How does a small protein grip a surface that mixes acidic side chains, exposed backbone and patches of hydrocarbon? Polar groups need partners to replace the water they lose, while nonpolar ones need a close fit. That is the problem at this site on putative enoyl-CoA hydratase 1 from Chryseobacterium, possibly represented here by a single domain. Every structure and outcome below comes from a model's prediction, not from an experiment.

Target sequence: MIIIHNFNEYKSFEGQIIGTSPWYLIDQNQINLFADATLDHQWIHTDKQRSEDEGPFGSTIAHGYLTLSLIPFLWKQIANVRNVKMEINYGIENFKFGQAVPVNSEVRLQATVRSVNDLKGTIKVIIEARLLIRNQVKPAYIGDVIFLYQFL

Starting minibinder, 93 residues: QESLREAQRRFLEAMRVVNAAREGAADEDDEDSRRELERAREIIRATAALLYNRMENDGGGRYSYWLSYILAQYPDFFTEEEREAYREVLRRQ

Folding the sequences together gives this model.
Amino acid sequence: MIIIHNFNEYKSFEGQIIGTSPWYLIDQNQINLFADATLDHQWIHTDKQRSEDEGPFGSTIAHGYLTLSLIPFLWKQIANVRNVKMEINYGIENFKFGQAVPVNSEVRLQATVRSVNDLKGTIKVIIEARLLIRNQVKPAYIGDVIFLYQFL
Amino acid sequence: QESLREAQRRFLEAMRVVNAAREGAADEDDEDSRRELERAREIIRATAALLYNRMENDGGGRYSYWLSYILAQYPDFFTEEEREAYREVLRRQ
Repeated sequence: MIIIHNFNEYKSFEGQIIGTSPWYLIDQNQINLFADATLDHQWIHTDKQRSEDEGPFGSTIAHGYLTLSLIPFLWKQIANVRNVKMEINYGIENFKFGQAVPVNSEVRLQATVRSVNDLKGTIKVIIEARLLIRNQVKPAYIGDVIFLYQFL
Repeated sequence: QESLREAQRRFLEAMRVVNAAREGAADEDDEDSRRELERAREIIRATAALLYNRMENDGGGRYSYWLSYILAQYPDFFTEEEREAYREVLRRQ
């Protein structure tokens, strides 16, 4: 875990991979809870037998949006930004889903600091989020997430 | 059935080969790697044809997700004529 105390420290990581989270297992229970929360019960996510019989993956798969929704959790395992008065999940840009994530896969976030800019006291940080899947070359996604900060 | 499960196994392995190559994990100058990639491409094409034939003969939509997935992930493995034929059978579901 990297600790970042201020703008200058954050800026010093610009253009670098800042870190990689631990592996996180996505199980069927979590997929089913996400299906319930989002009202997305498409059979490829929730129907084990049909997914095994009729689908391309030999199993159920996680929702793409479930894997995206893990970013705040995984990011906090990489970086601890301190002395913050305000922090906002501002946006997502240039985002494309890639490899499907079968149930019981392990994933981890690799984060690259693309830019850190001071916009008159509001710090805009763009992080490249690359979600890796254990034992697979193609990531689940690559995209940019945007955080806003105000330091104390 | 059993033949569809075998097609599924072959398809999964073919996907791994193609996806690794697309990520730069294959040595393009190695003859064995090129041969493996060509076989993987052929398996993916054959899988689409198998699913198409089943949809034409059986009239059910149970293969629609798999065929649609192939077209979305590997459009460059098919001619425009092949893609249009596959889209047409999907529309009839």

The binder faces the target mainly with its first and third helices. They meet a stretch running from the target's acidic E52, D53 and E54 into a loop of G55, P56, F57 and G58, with further contacts at target W43, I44, Q99, V137 and K138. All mutations are in the binder, and each mutant is compared with the parent, the best design up to that point.

Q: What does F11Y+E23A+Y69W do to the starting design?

A: Predicted affinity falls sharply, and no reliable complex emerges. In the parent, F11 rests on target P56, Y69 on target P56 and F57, and E23 on target V137 and K138. Enlarging both aromatics may crowd the proline, while alanine shortens the reach to the other patch. The three effects cannot be separated.

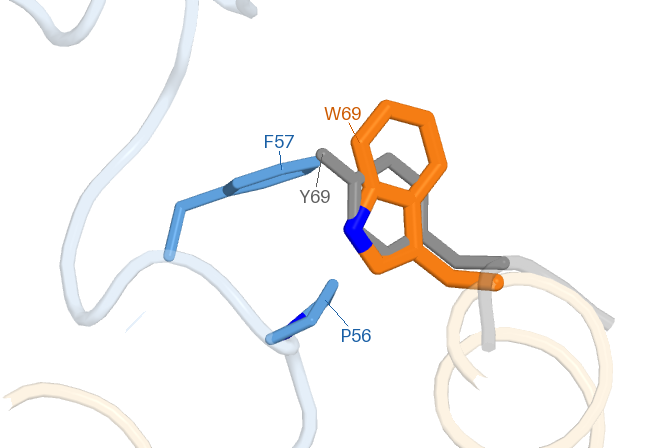
Y69W beside target P56 and F57, with the old side chain gray, the new one orange and target residues blue. Each close-up shows one of several predicted models, with close polar atoms joined by dashes; the text counts only contacts that most of the models share.

Q: How does W66N+Y69N+Q73S fare?

A: It is far inferior by the score, with no dependable binding position. W66 and Y69 cover target G55, P56 and F57, whereas Q73 only grazes target K138. Small polar asparagines probably cannot replace two broad rings against this largely nonpolar loop.

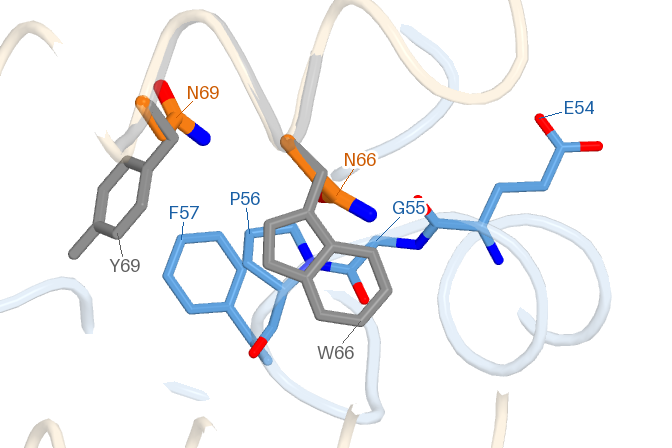
Y69N and W66N, overlaid on the parent's pose, near target G55, P56 and F57.

Q: What happens with Q8Y alone?

A: The predicted effect is strongly negative, leaving the binder's placement uncertain. Q8, on the first helix, hydrogen-bonds to the backbone of target E52 and G55 and lies against target G58. Tyrosine's rigid ring probably cannot aim its single hydroxyl to reproduce those bonds.

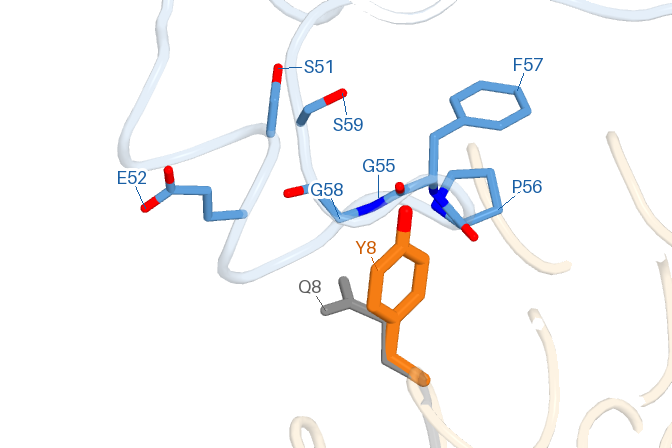
Q8Y, overlaid on the parent's pose, near target E52, G55 and G58.

Q: And the single mutation W66Y?

A: It is predicted to diminish binding greatly, and no convincing complex forms. W66, on the third helix, lies against target G55 and P56. Glycine leaves the backbone exposed to a flat partner, and tryptophan's double ring presumably covers it in a way that a single ring cannot.

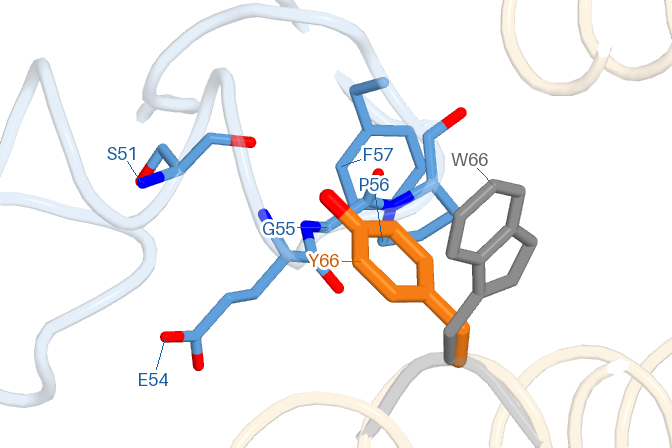
W66Y, overlaid on the parent's pose, beside target G55 and P56.

Q: What is the effect of Q8R?

A: Predicted affinity rises, and this mutant becomes the parent. Arginine keeps the hydrogen bonds to the backbone of target E52 and G55, adds one to that of target D53, and leans on target P56 instead of G58. Its long, flexible side chain ends in several hydrogen-bond donors, which plausibly suits these clustered carbonyls. Elsewhere, binder Y63 gains contact with target E54, while binder A25 draws back from target V137.

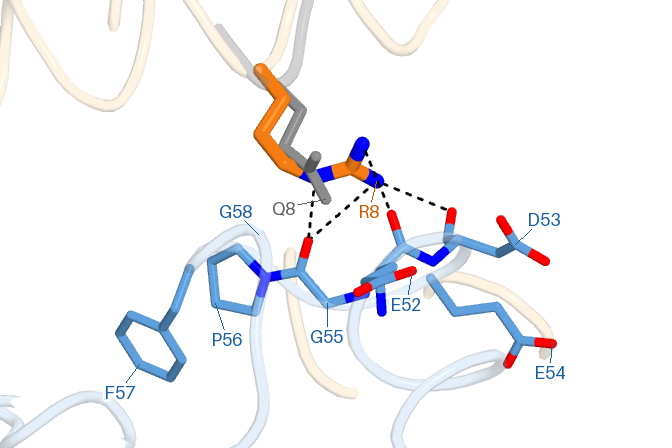
Q8R beside the target stretch from E52 to G58.

Q: With R8 in place, what does L4I+F11L+Y69A do?

A: Predicted affinity is much lower, and the binder finds no clear position. L4 merely brushes target D53, but F11 and Y69 both press on target P56, with Y69 also reaching target F57. Proline stacks well against aromatic faces, so losing both rings is a likely explanation.

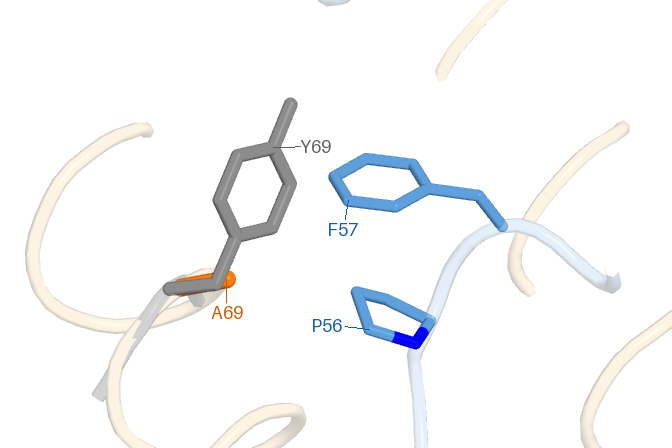
Y69A, overlaid on the parent's pose, near target P56 and F57.

Q: What about L12E+Y65S?

A: The predicted effect is heavily negative, with no trustworthy complex. L12 sits against target F57, and Y65 spans target W43, I44 and P56. Glutamate brings charge to a hydrophobic contact, and serine is too short to span that patch. Either could be responsible.

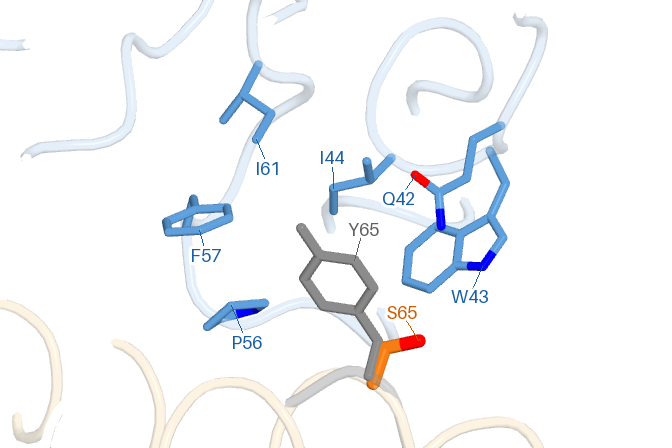
Y65S, overlaid on the parent's pose, near target W43, I44 and P56.

Q: How does L12K+R62H compare with the parent?

A: This mutant is markedly inferior by the score, and its placement is unresolved. Lysine puts the opposite charge where L12 meets target F57. R62, in a binder loop, lies along target E54 and forms a salt bridge with it in the starting design. Histidine is shorter and mostly neutral, so both contacts may suffer.

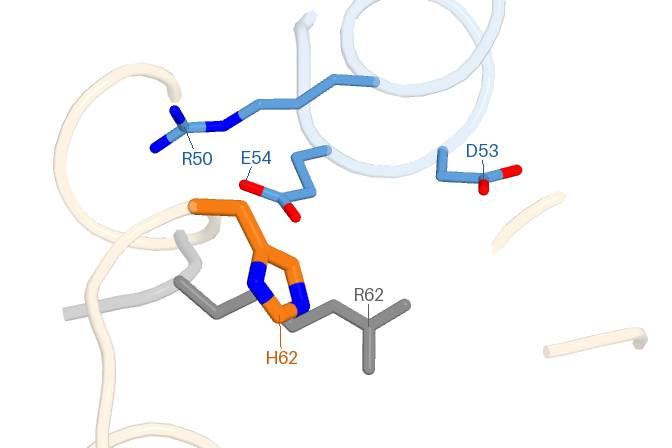
R62H, overlaid on the parent's pose, near target R50, D53 and E54.

Q: What comes of L4A+R62F?

A: Predicted affinity falls steeply, with no credible docking. Alanine trims a residue that hardly reaches target D53, while phenylalanine offers the acidic target E54 an uncharged ring in place of arginine. The latter seems the likelier cause, although L4A is not tested separately.

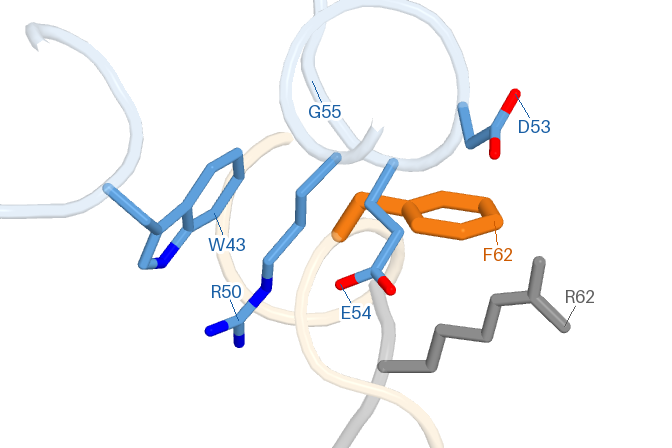
R62F, overlaid on the parent's pose, near target D53 and E54.

Q: And F11L+R62A?

A: The pair is predicted to diminish binding severely, again without a settled complex. Leucine stays hydrophobic but lacks the flat face that F11 presents to target P56. Alanine adds no bulk near target E54, so any harm from it would more likely reflect lost reach and charge than crowding.

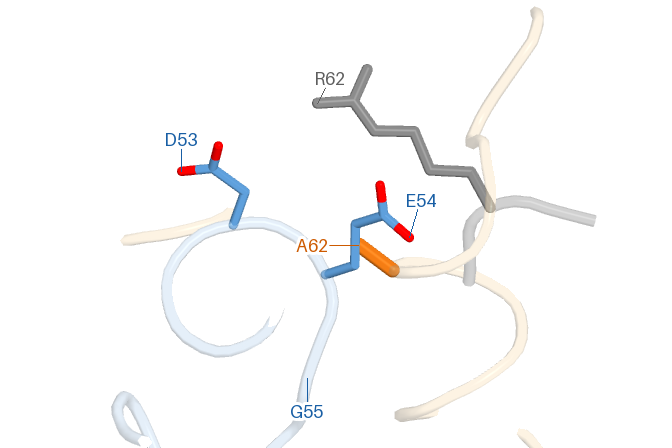
R62A, overlaid on the parent's pose, near target D53, E54 and G55.

Q: What does L4I+R8M+A25H bring?

A: Predicted affinity is far lower, and no arrangement is well supported. L4 and A25 only skim target D53 and V137, respectively. Methionine is long and flexible like arginine but cannot donate hydrogen bonds to the backbone of target E52, D53 and G55, making R8M the main suspect.

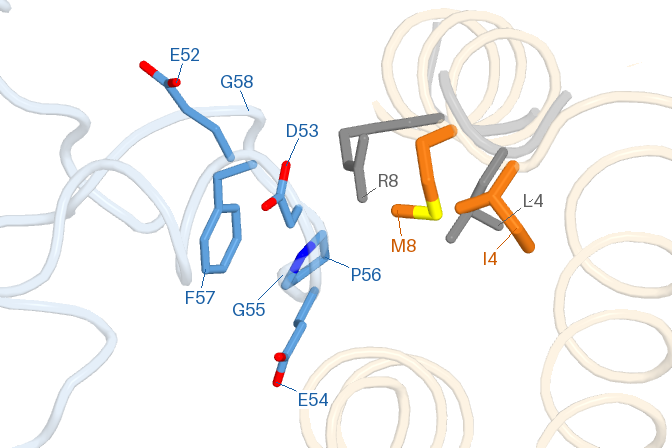
R8M and L4I, overlaid on the parent's pose, near target E52, D53, G55 and P56.

Q: How does L12Y+A25I+Y63W turn out?

A: It is inferior by the score, by a wide margin, and its contacts cannot be read reliably. All three side chains grow: L12 against target F57, A25 at the fringe of target V137, and Y63 against target E54. Crowding is possible, but no single mutation can be blamed.

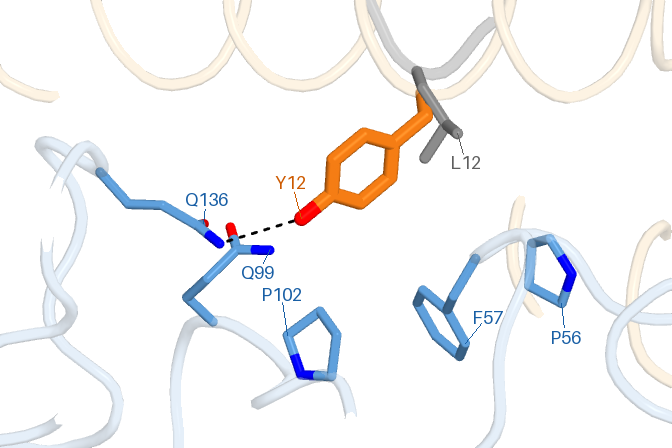
L12Y among target P56, F57 and Q99.

Q: What follows from L4S+R8Y+F11L?

A: Predicted affinity drops a long way, and the complex is ill defined. Serine replaces a marginal contact with target D53, and leucine again removes a ring from target P56. Tyrosine displaces the arginine that bonds to the target backbone. Q8Y was very costly alone, so this mutation may be enough to explain the result.

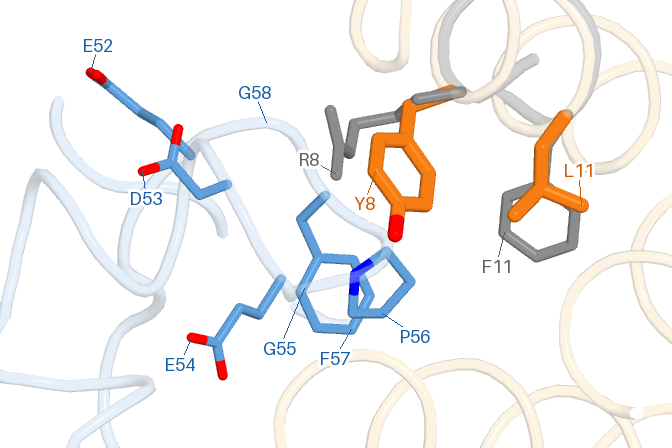
R8Y and F11L, overlaid on the parent's pose, near target E52, D53, G55 and P56.

Q: What is predicted for E23D+R62Y?

A: A large negative effect, with no firm placement. Aspartate keeps the charge of E23 but has less reach toward target V137 and K138. Tyrosine could hydrogen-bond to target E54 but cannot balance its charge. The R62 replacements so far all fare badly, though always alongside another mutation.

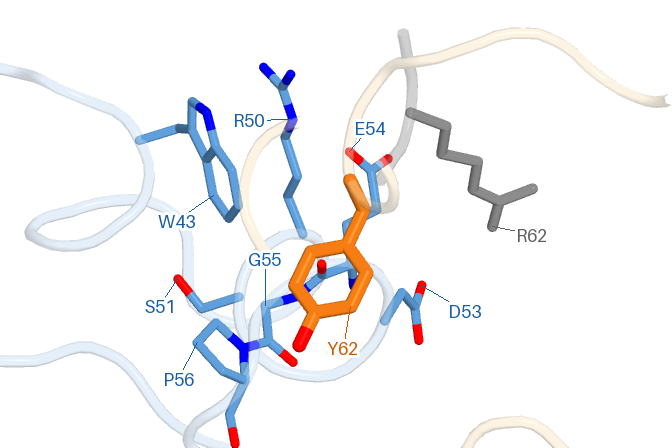
R62Y, overlaid on the parent's pose, near target R50, D53 and E54.

Q: What does A20I+G61L do?

A: It is predicted to boost binding, and both mutations join R8 in the new parent. Position 20, on the first helix, touches target V137 before and after, and isoleucine offers that valine more nonpolar surface. Loop position 61 has no persistent target contact as either residue, though leucine might restrict the loop's motion. The credit cannot be divided.

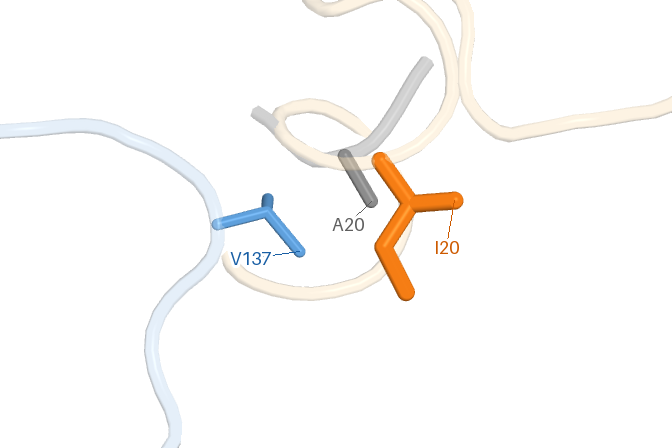
A20I beside target V137.

Q: How does L4V+A72N+V89L fare?

A: This mutant is superior by the score and becomes the parent, carrying all three mutations forward. V4 grazes target D53 just as L4 does. Positions 72 and 89, on the third and fourth helices, make no lasting target contact before or after. The contacts do not explain the gain.

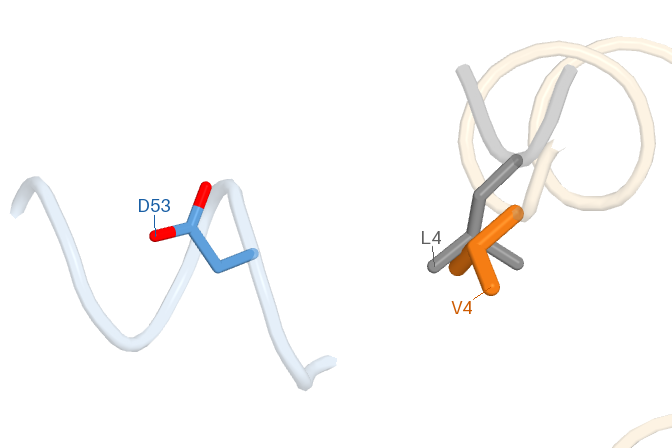
L4V near target D53.

Q: What is the effect of E23H+E28N+L37F?

A: Predicted affinity is essentially unchanged, so the parent stays. H23 still meets target K138 but gives up the contact E23 makes with target V137, while positions 28 and 37 remain off the interface. A negative charge at position 23 therefore seems dispensable, unless the other mutations compensate.

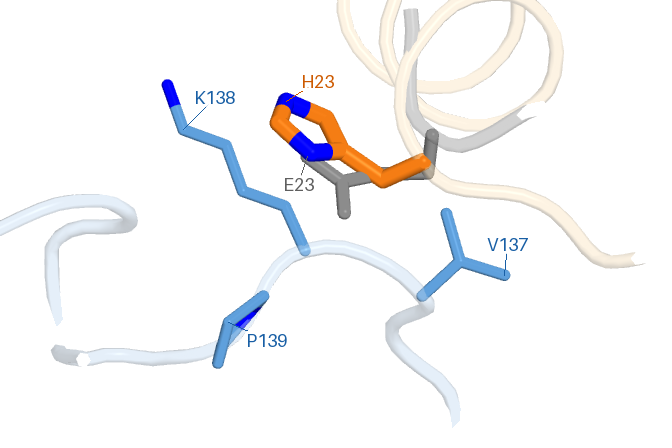
E23H near target V137, K138 and P139.

Q: What happens with I44V+W66F?

A: Predicted affinity is much lower, no reliable complex appears, and the parent is kept. Binder I44, on the second helix, has no regular target contact, although shortening it could affect the fold. Phenylalanine shrinks the ring that W66 lays over target G55 and P56. Together with W66Y, this suggests that aromatic character alone is insufficient there.

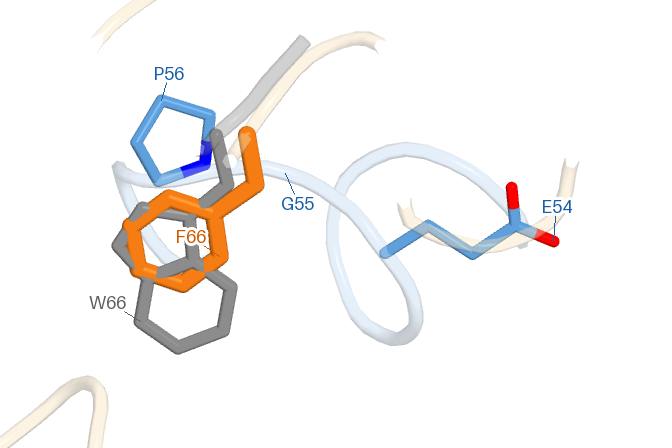
W66F beside target E54, G55 and P56.

The best design overall is the start plus L4V+Q8R+A20I+G61L+A72N+V89L. It is far superior to the start by the score, and its interface is modelled with confidence.

Final sequence: QESVREARRRFLEAMRVVNIAREGAADEDDEDSRRELERAREIIRATAALLYNRMENDGGLRYSYWLSYILNQYPDFFTEEEREAYRELLRRQ

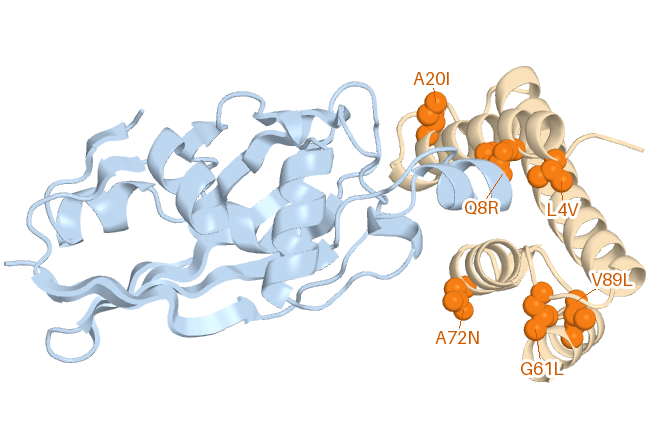
The final complex, with the target pale blue, the binder pale orange and side chains that differ from the start as orange spheres.

The predictions favor a binder that both hydrogen-bonds to the target's E52–G55 backbone and wraps the neighboring P56 and F57 in hydrophobic side chains. The clearest evidence is at binder position 8, where arginine outdoes glutamine, and at position 66, where no tested replacement matches tryptophan. Mutants with several changes also support keeping aromatic F11, Y65 and Y69 around target P56, with Y65 extending to target W43 and I44, and leucine at position 12 against target F57.

At the edges, the modelled interface pairs binder R62 with target E54 in a salt bridge, with binder Y63 alongside. Binder N19 hydrogen-bonds to target Q99, a contact never tested. Nonpolar I20 and the apparently more tolerant position 23 cover target V137 and K138.

The predictions argue against losing the hydrogen-bond donors at binder position 8, shrinking the rings around the target's proline, placing charge against its F57, or leaving its E54 without a positive partner.